Designing an antibody Fv against a Sphingomonas RelE/ParE family toxin

How can an antibody grip a surface where acidic and basic side chains lie among hydrophobic ones? Covering a nonpolar patch is generally favorable, but burying a charge without a partner is costly. That is the problem posed by the helices and strands of this site on a type II toxin-antitoxin system RelE/ParE family toxin from Sphingomonas. All structures and binding outcomes here are computed predictions, and none comes from an assay.

Target: MAEYRLTPRAQRDLDGVFDYTVARWGVAQAMRYTDFIEAACADAAEAPQQAQGCANIRPGYRRRSVEQHVVYFRPTSYGIAVIRILHQRMDATRHL

Starting Fv: VH: QVQLVQSGAEVKKPGSSVKVSCKASGYSITIHLIHWVRQAPGQGLEWIGYISAVEEDTEYNQKFKDKATITADESTNTAYMELSSLRSEDTAVYYCARLSTRAPYWGQGTLVTVSS VL: DIQMTQSPSTLSASVGDRVTITCSASSSIEFLHWYQQKPGKAPKLLIYTADTLQSGVPARFSGSGSGTEFTLTISSLQPDDFATYYCHQSDNDPQTFGQGTKVEVK

In silico complex, binder last:
């Protein structure tokens, strides 16, 4: 079964998304929202090459939009490595 | 349902080493990090570091870089921390933990006592 | 590295007292958390993101603050609240804890 694995930076991104969402919309929304993000990671791991490429950011990276965030990852032998989880309004070239 | 179960207490002589285990259940250590934190008797909490299954990278607090070696066994879902060249000041409780506000879980702690 | 400084280091109090603990960060942080620890036990998360109570934590606990200054308050101290309290930042690696505040019976 294909896996996703979070880099330390992606783990920090996910924790930050949770904490930020709690502060704005409460615990229940934060749980549901971060569950959506992790579900999208699992889904991307099953078919990594179907995700959109990241032209002009990093060779070999791909991306998947989830709500207000974008999951940046690279395909691996086990599935995917999640590199960053950034808000859709952030400039990925400055944060990758 | 998530549990972190650590190996039992150890009594060691100066100059020896010890390896503490932390077995995770209910989640995969390859997806989410295990951190190591220590607490010397009567003292506060100190972050030691973690290992990433993605790049097999470790991150250490500089204070512990030459003391601690963090490893993981993905097949048993178990993290390890080895302390080398033990000295009396290494006497402490060592915790493994998932440091996440969404899913905070701590191991029960492993007391390592270093005495002659 | 972001240094976390708690005040006071030790506090003597009686049941029913209002207890206030402060935590200062060496630079501005967004994600500040409070832990309670009793002897022989692992730390327990009480409050996260400055002011949000963890599930199952009594309403007598509250948190406030932002930027570099944060406060944990226990409105009416109970016997179960004699413990050591730590602030913790998760904005940056290395993650860091305050040195702790021991709340002990007077």
């Amino acid at each position: 079964m294909a896996e996703y694995r979070l880099t330390p930076r992606a783990q920090r991104d996910l924790d930050g998304v949770f904490d930020y969402t709690v502060a704005r919309w409460g615990v229940a929304q934060a749980m549901r929202y971060t569950d959506f993000i992790e579900a999208a990671c699992a889904d991307a791991a099953e078919a990594p090459q179907q995700a959109q490429g990241c032209a002009n950011i990093r060779p070999g990276y791909r991306r998947r939009s989830v709500e207000q965030h974008v999951v940046y990852f690279r395909p691996t032998s086990y599935g995917i490595a999640v590199i960053r989880i950034l808000h859709q309004r952030m400039d990925a070239t400055r944060h990758l | 349902q998530v549990q972190l179960v650590q190996s039992g207490a150890e009594v060691k002589k100066p100059g020896s080493s010890v390896k503490v285990s932390c077995k995770a259940s209910g989640y995969s250590i390859t997806i989410h990090l295990i951190h190591w934190v220590r607490q010397a008797p009567g003292q506060g909490l100190e972050w030691i570091g973690y290992i990433s299954a993605v790049e097999e990278d470790t991150e250490y607090n500089q204070k512990f870089k030459d003391k601690a070696t963090i490893t993981a066994d993905e097949s048993t879902n178990t993290a390890y921390m080895e302390l080398s060249s033990l000295r009396s000041e290494d006497t402490a409780v060592y915790y493994c933990a998932r440091l996440s506000t969404r899913a905070p879980y701590w191991g029960q702690g492993t007391l390592v006592t270093v005495s002659s | 590295d972001i240094q976390m400084t708690q005040s006071p280091s030790t506090l003597s109090a009686s049941v029913g007292d209002r207890v206030t603990i402060t935590c200062s960060a060496s630079s501005s942080i967004e994600f500040l958390h409070w832990y309670q620890q009793k002897p022989g036990k692992a730390p327990k998360l009480l409050i996260y993101t400055a002011d949000t109570l963890q599930s199952g934590v009594p309403a007598r606990f509250s948190g406030s603050g932002s930027g570099t200054e944060f406060t944990l308050t226990i409105s009416s101290l109970q016997p179960d609240d004699f413990a050591t309290y730590y602030c913790h930042q998760s904005d940056n690696d290395p993650q860091t804890f305050g040195q702790g505040t021991k709340v002990e019976v007077k």

Binder residues are marked HC (heavy chain) or LC (light chain), and unmarked residues belong to the target. Numbering is sequential along each chain. Each variant is compared with the parent sequence, the best design up to that point.

Suppose you might order HC S100→V/LC D93→F. Is it predicted to bind better or worse than the parent sequence?

Result: Far worse. In the parent, HC S100 in CDR-H3 hydrogen-bonds to D15, and LC D93 in CDR-L3 forms a salt bridge with R12. The variant cannot be placed reliably on the target. Both replacements are nonpolar, which probably deprives these charged helix residues of partners.

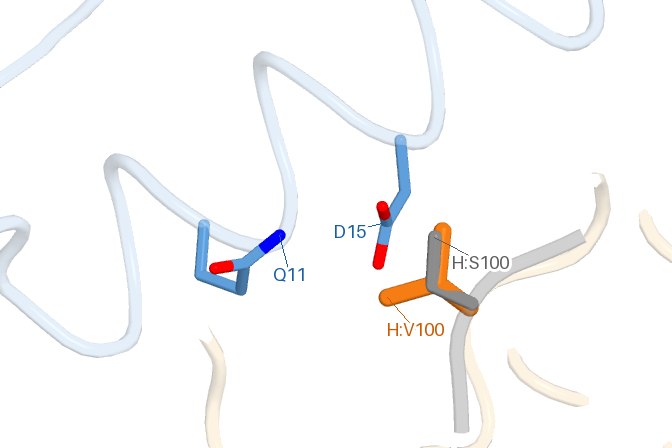
HC S100→V laid onto the parent's pose near Q11 and D15, with the old side chain gray, the new one orange and target residues blue. The close-ups each come from a single predicted structure, whose polar contacts are dashed; the discussion ignores those that don't recur across predictions.

Is HC H32→M/LC E30→I predicted to be worse at binding than the parent sequence?

Result: Yes, much worse. HC H32 in CDR-H1 hydrogen-bonds to Q11 and E38, while LC E30 in CDR-L1 has no consistent contact. No dependable binding mode emerges. Flexible methionine offers neither a ring nor histidine's hydrogen bonds, making it the likelier cause.

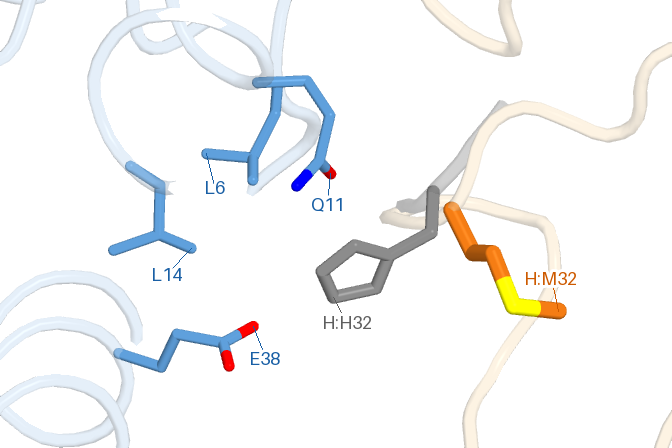
HC H32→M beside L6, Q11, L14 and E38.

Is HC I31→F/HC R102→I expected to bind better, worse or the same?

Result: Far worse. HC I31 in CDR-H1 rests against Y4. HC R102 in CDR-H3 lies against F18, M31 and T34, hydrogen-bonds to T34 and forms salt bridges with D35 and E38. The variant's placement is uncertain, but isoleucine has neither the reach nor the charge to serve that acidic pair.

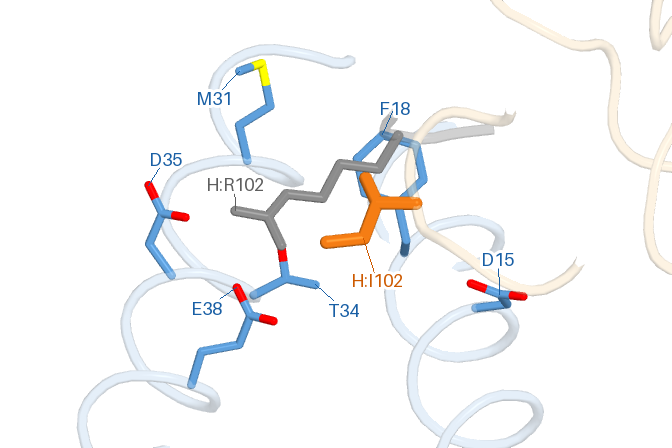
HC R102→I with F18, M31, T34, D35 and E38.

What does HC Y50→D/LC F31→Y do to predicted affinity?

Result: It lowers it. HC Y50 in CDR-H2 covers P8, and LC F31 in CDR-L1 sits against G16 and D19. The variant has no trustworthy modelled position. Aspartate seems a poor substitute for an aromatic ring against proline, although this pair cannot separate the two effects.

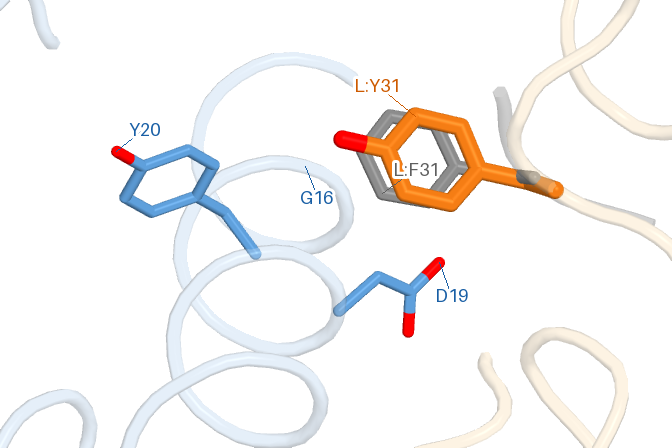
LC F31→Y near G16, D19 and Y20.

What happens to predicted affinity when HC S100→R/HC P104→A is introduced?

Result: It falls sharply, and no clear docking arrangement remains. Arginine could in principle pair with D15, but it may be too large for the space where HC S100 makes its hydrogen bond. HC P104 has no stable target contact, yet removing a proline may loosen CDR-H3.

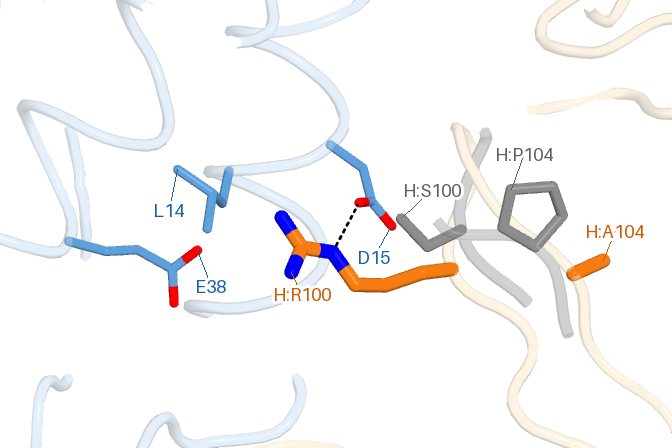
HC S100→R/HC P104→A with L14, D15 and E38.

With HC H32→Y/HC I34→L, is the binder predicted to become less sticky?

Result: No, stickier, and this variant becomes the parent sequence. HC Y32 keeps a hydrogen bond to E38, gives up the one to Q11, and lays its ring against L6, Q11 and E38. Nearby, HC T30 gains a hydrogen bond to E3, and HC I31 meets L6. HC 34, also in CDR-H1, makes no steady contact before or after. Better filling of the space between strand and helices is a plausible explanation, though HC L34 could help indirectly.

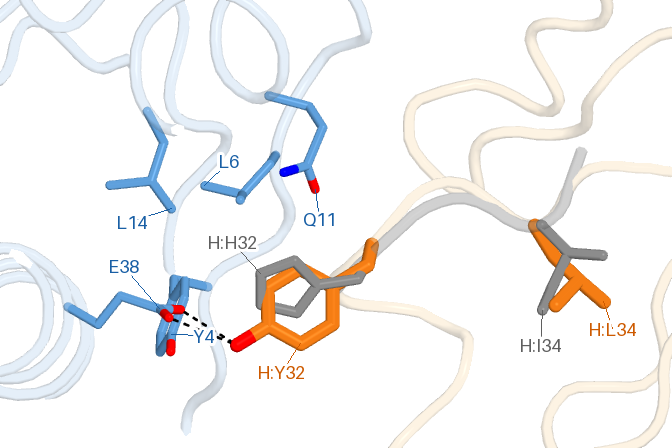
HC H32→Y/HC I34→L with Y4, L6, Q11, L14 and E38.

Before you order HC Y50→F/HC R102→S, should you expect better or worse binding?

Result: Predicted binding drops steeply, with no reliable placement. Phenylalanine retains a ring that could cover P8, whereas serine is too short and uncharged to replace HC R102 against F18, T34, D35 and E38. Losing the arginine is probably the greater cost.

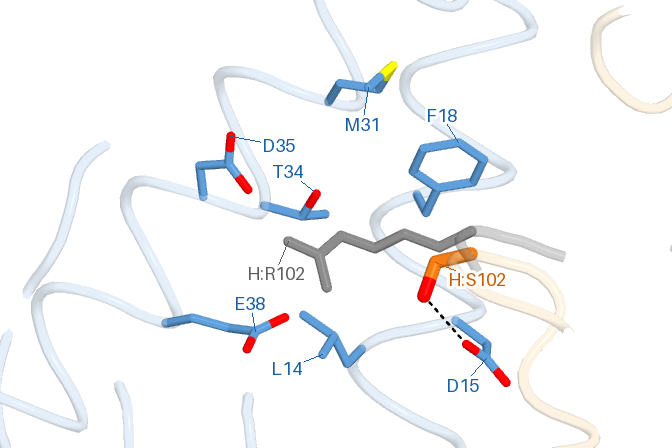
HC R102→S with F18, T34, D35 and E38.

Is HC V54→Y/LC F31→H a worse predicted binder than the parent sequence?

Result: Yes, worse. HC V54 in CDR-H2 touches R5 and T7. Tyrosine leaves R5, keeps T7, reaches R74 and A81, and hydrogen-bonds to R74. However, LC H31 loses the light contact that phenylalanine has with D19, HC Y32 no longer rests against E38, and a backbone hydrogen bond between LC S90 and R12 disappears. The bulkier residue may gain its contacts by shifting the rest of the interface.

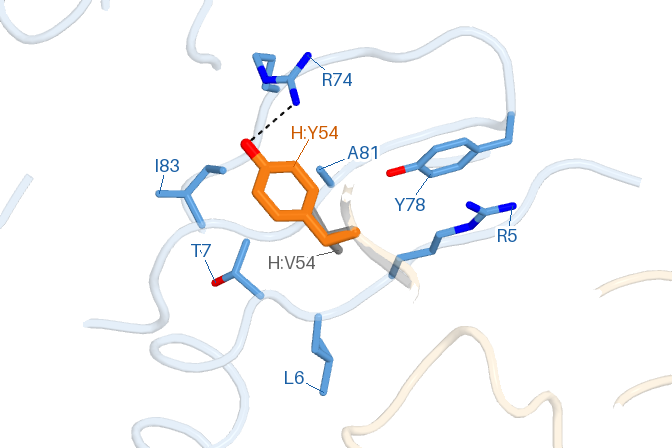
HC V54→Y with R5, T7, R74 and A81.

Is predicted binding better, worse or the same for HC T30→N/HC V54→K?

Result: Much worse, and the variant's position is unresolved. HC T30 in CDR-H1 hydrogen-bonds to E3 and touches R5, so both substitutions disturb contacts with the same strand. Lysine also brings a positive charge toward R5 and R74, which may repel it.

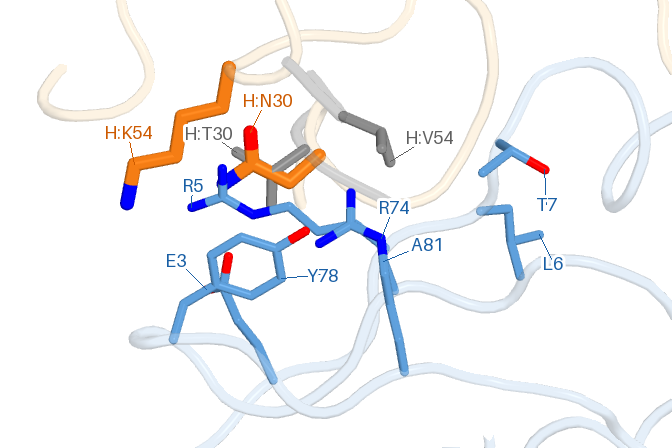
HC T30→N/HC V54→K laid onto the parent's pose near E3, R5, T7 and R74.

What does HC A53→L/LC F31→Y do to computed affinity?

Result: It raises it, and both substitutions are carried forward. HC L53 in CDR-H2 keeps the backbone hydrogen bond to R5 but loses alanine's packing there. LC Y31 grazes G16 as well as D19. HC Y32 now reaches L14, and HC V54 gains a backbone hydrogen bond with Y78. Hydrogen bonds from HC T30 to E3, HC I31 to L6 and LC S90 to R12 are lost. These mixed changes do not clearly explain the gain. Still, LC Y31 is tolerated here, which points to HC Y50→D as the earlier liability.

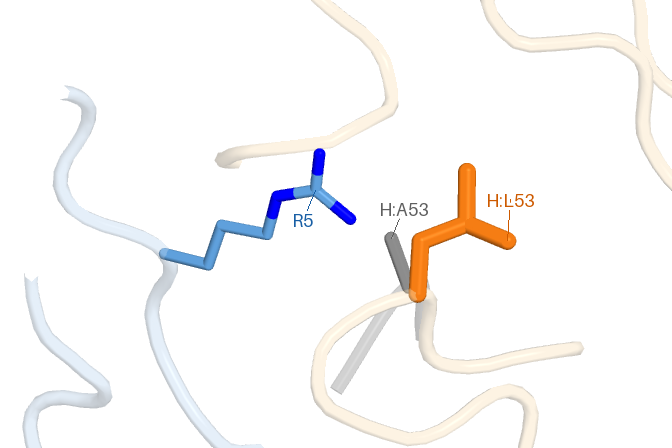
HC A53→L beside R5.

What happens to modelled affinity with HC L53→A/HC R102→T?

Result: It falls a long way, leaving no credible binding mode. Alanine at HC 53 makes the R5 backbone bond in earlier parents, so suspicion rests on threonine, which cannot form salt bridges with D35 and E38. Isoleucine, serine and threonine at HC 102 all accompany large losses, though always alongside another substitution.

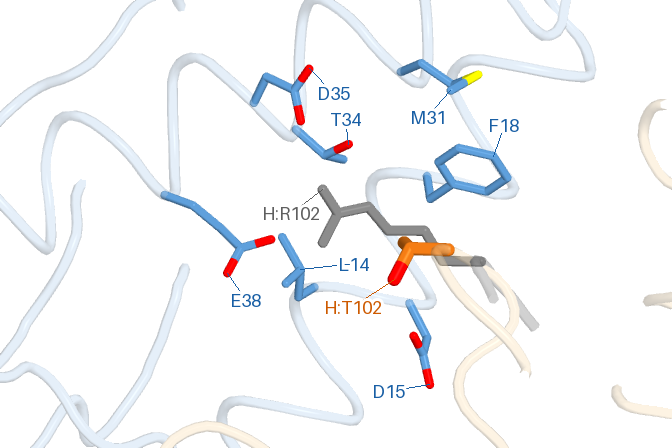
HC R102→T with F18, T34, D35 and E38.

Is the binder expected to be less sticky with HC Y32→W/HC Y50→H?

Result: Yes, far less sticky. HC W32 still touches L6, Q11 and L14 but loses both the packing and the hydrogen bond with E38. HC H50 only brushes P8. HC I31 regains its backbone bond with L6, evidently without compensating. The indole may fit poorly, and the smaller histidine ring may leave P8 too exposed.

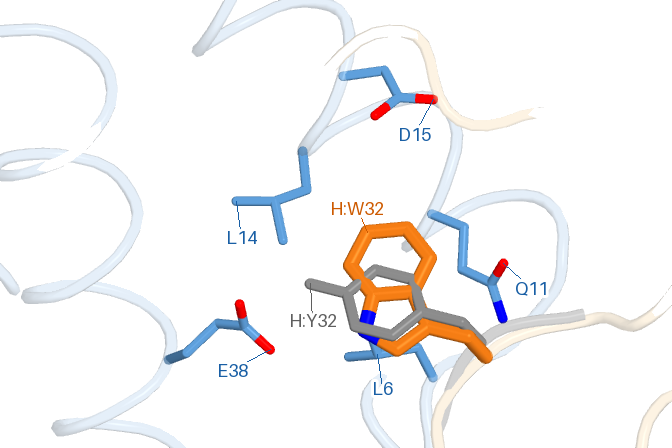
HC Y32→W with L6, Q11, L14 and E38.

If you are considering an order for HC L33→W/HC T101→R, is it predicted to bind better or worse?

Result: Far worse. HC R101 in CDR-H3 replaces threonine's hydrogen bond to D19 with salt bridges to D15 and D19. HC W33 in CDR-H1 adds T7 to leucine's contacts with P8 and Q11, but loses the backbone bond with Q11. Meanwhile, HC Y32 leaves L6 and L14, and HC V54 loses its bond with Y78. The larger side chains may unseat their neighbors, outweighing the new charge pairs.

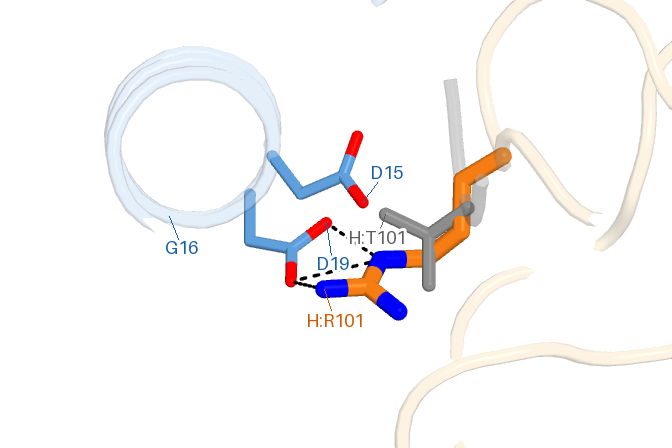
HC T101→R with D15, G16 and D19.

Is HC Y32→H/HC E55→L predicted to bind worse than the parent sequence?

Result: Yes, much worse. Histidine hydrogen-bonds to Q11 and E38 but gives up tyrosine's packing, including that with L6 and L14. HC L55 in CDR-H2 exchanges a salt bridge with R74 for a glancing contact with P8. HC I31 recovers its backbone bond with L6, while HC L33 loses its own with Q11. Both the lost packing and the lost charge pair probably contribute.

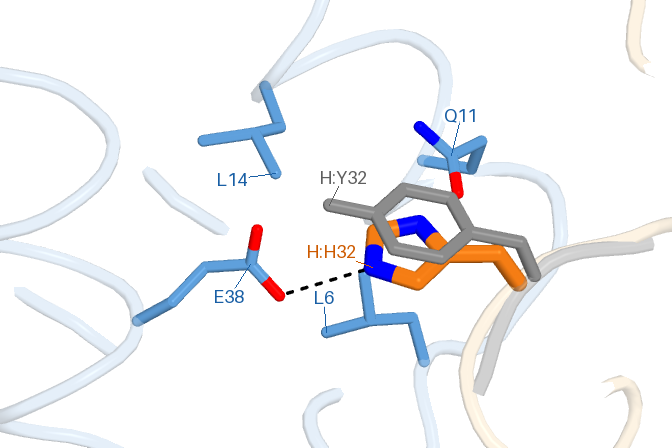
HC Y32→H with L6, Q11, L14 and E38.

Is HC Y32→F/LC I29→L predicted to bind better, worse or the same?

Result: Better, and both substitutions are kept. HC F32 maintains contact with L6, Q11, L14 and E38 without hydrogen-bonding to E38. This suggests that the ring's fit matters more than the hydroxyl. LC 29 in CDR-L1 has no consistent target contact as either residue, but an indirect contribution remains possible.

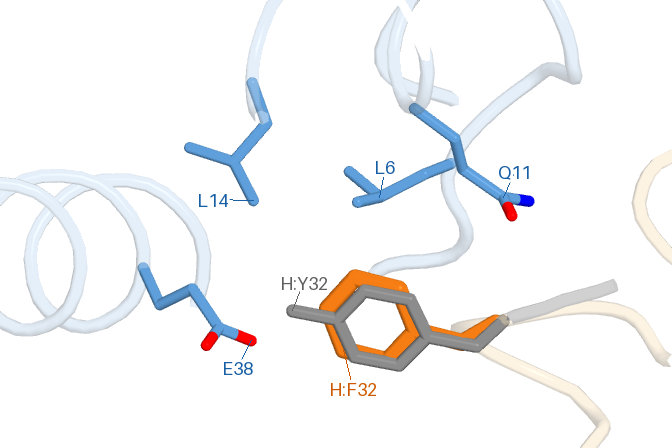
HC Y32→F with L6, Q11, L14 and E38.

This last variant is the best overall, with a confidently modelled interface and far better predicted binding than the start. It carries HC H32→F/HC I34→L/HC A53→L/LC I29→L/LC F31→Y.

Final Fv: VH: QVQLVQSGAEVKKPGSSVKVSCKASGYSITIFLLHWVRQAPGQGLEWIGYISLVEEDTEYNQKFKDKATITADESTNTAYMELSSLRSEDTAVYYCARLSTRAPYWGQGTLVTVSS VL: DIQMTQSPSTLSASVGDRVTITCSASSSLEYLHWYQQKPGKAPKLLIYTADTLQSGVPARFSGSGSGTEFTLTISSLQPDDFATYYCHQSDNDPQTFGQGTKVEVK

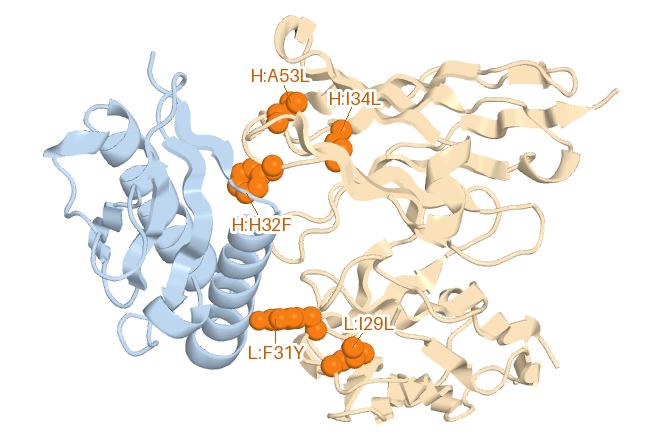
The final complex, with the target pale blue, the binder pale orange and side chains that differ from the start as orange spheres.

What does this target want from a binder? Because substitutions come in pairs, individual preferences are inferences. The predictions favor a six-membered aromatic ring at HC 32, against L6, Q11, L14 and E38, and arginine at HC 102, reaching past F18 and T34 to D35 and E38. They favor small hydroxyl-bearing residues at HC 100 and HC 101 for D15 and D19, tyrosine at HC 50 and leucine at HC 33 around P8, and compact valine at HC 54. Acidic residues meet the target's arginines: HC E55 pairs with R74, framework HC E74 with R5, and LC D93 with R12. The predictions disfavor removing these charge partners or the arginine at HC 102, placing lysine near R5 and R74, and adding bulk that gains local contacts while unseating CDR-H1.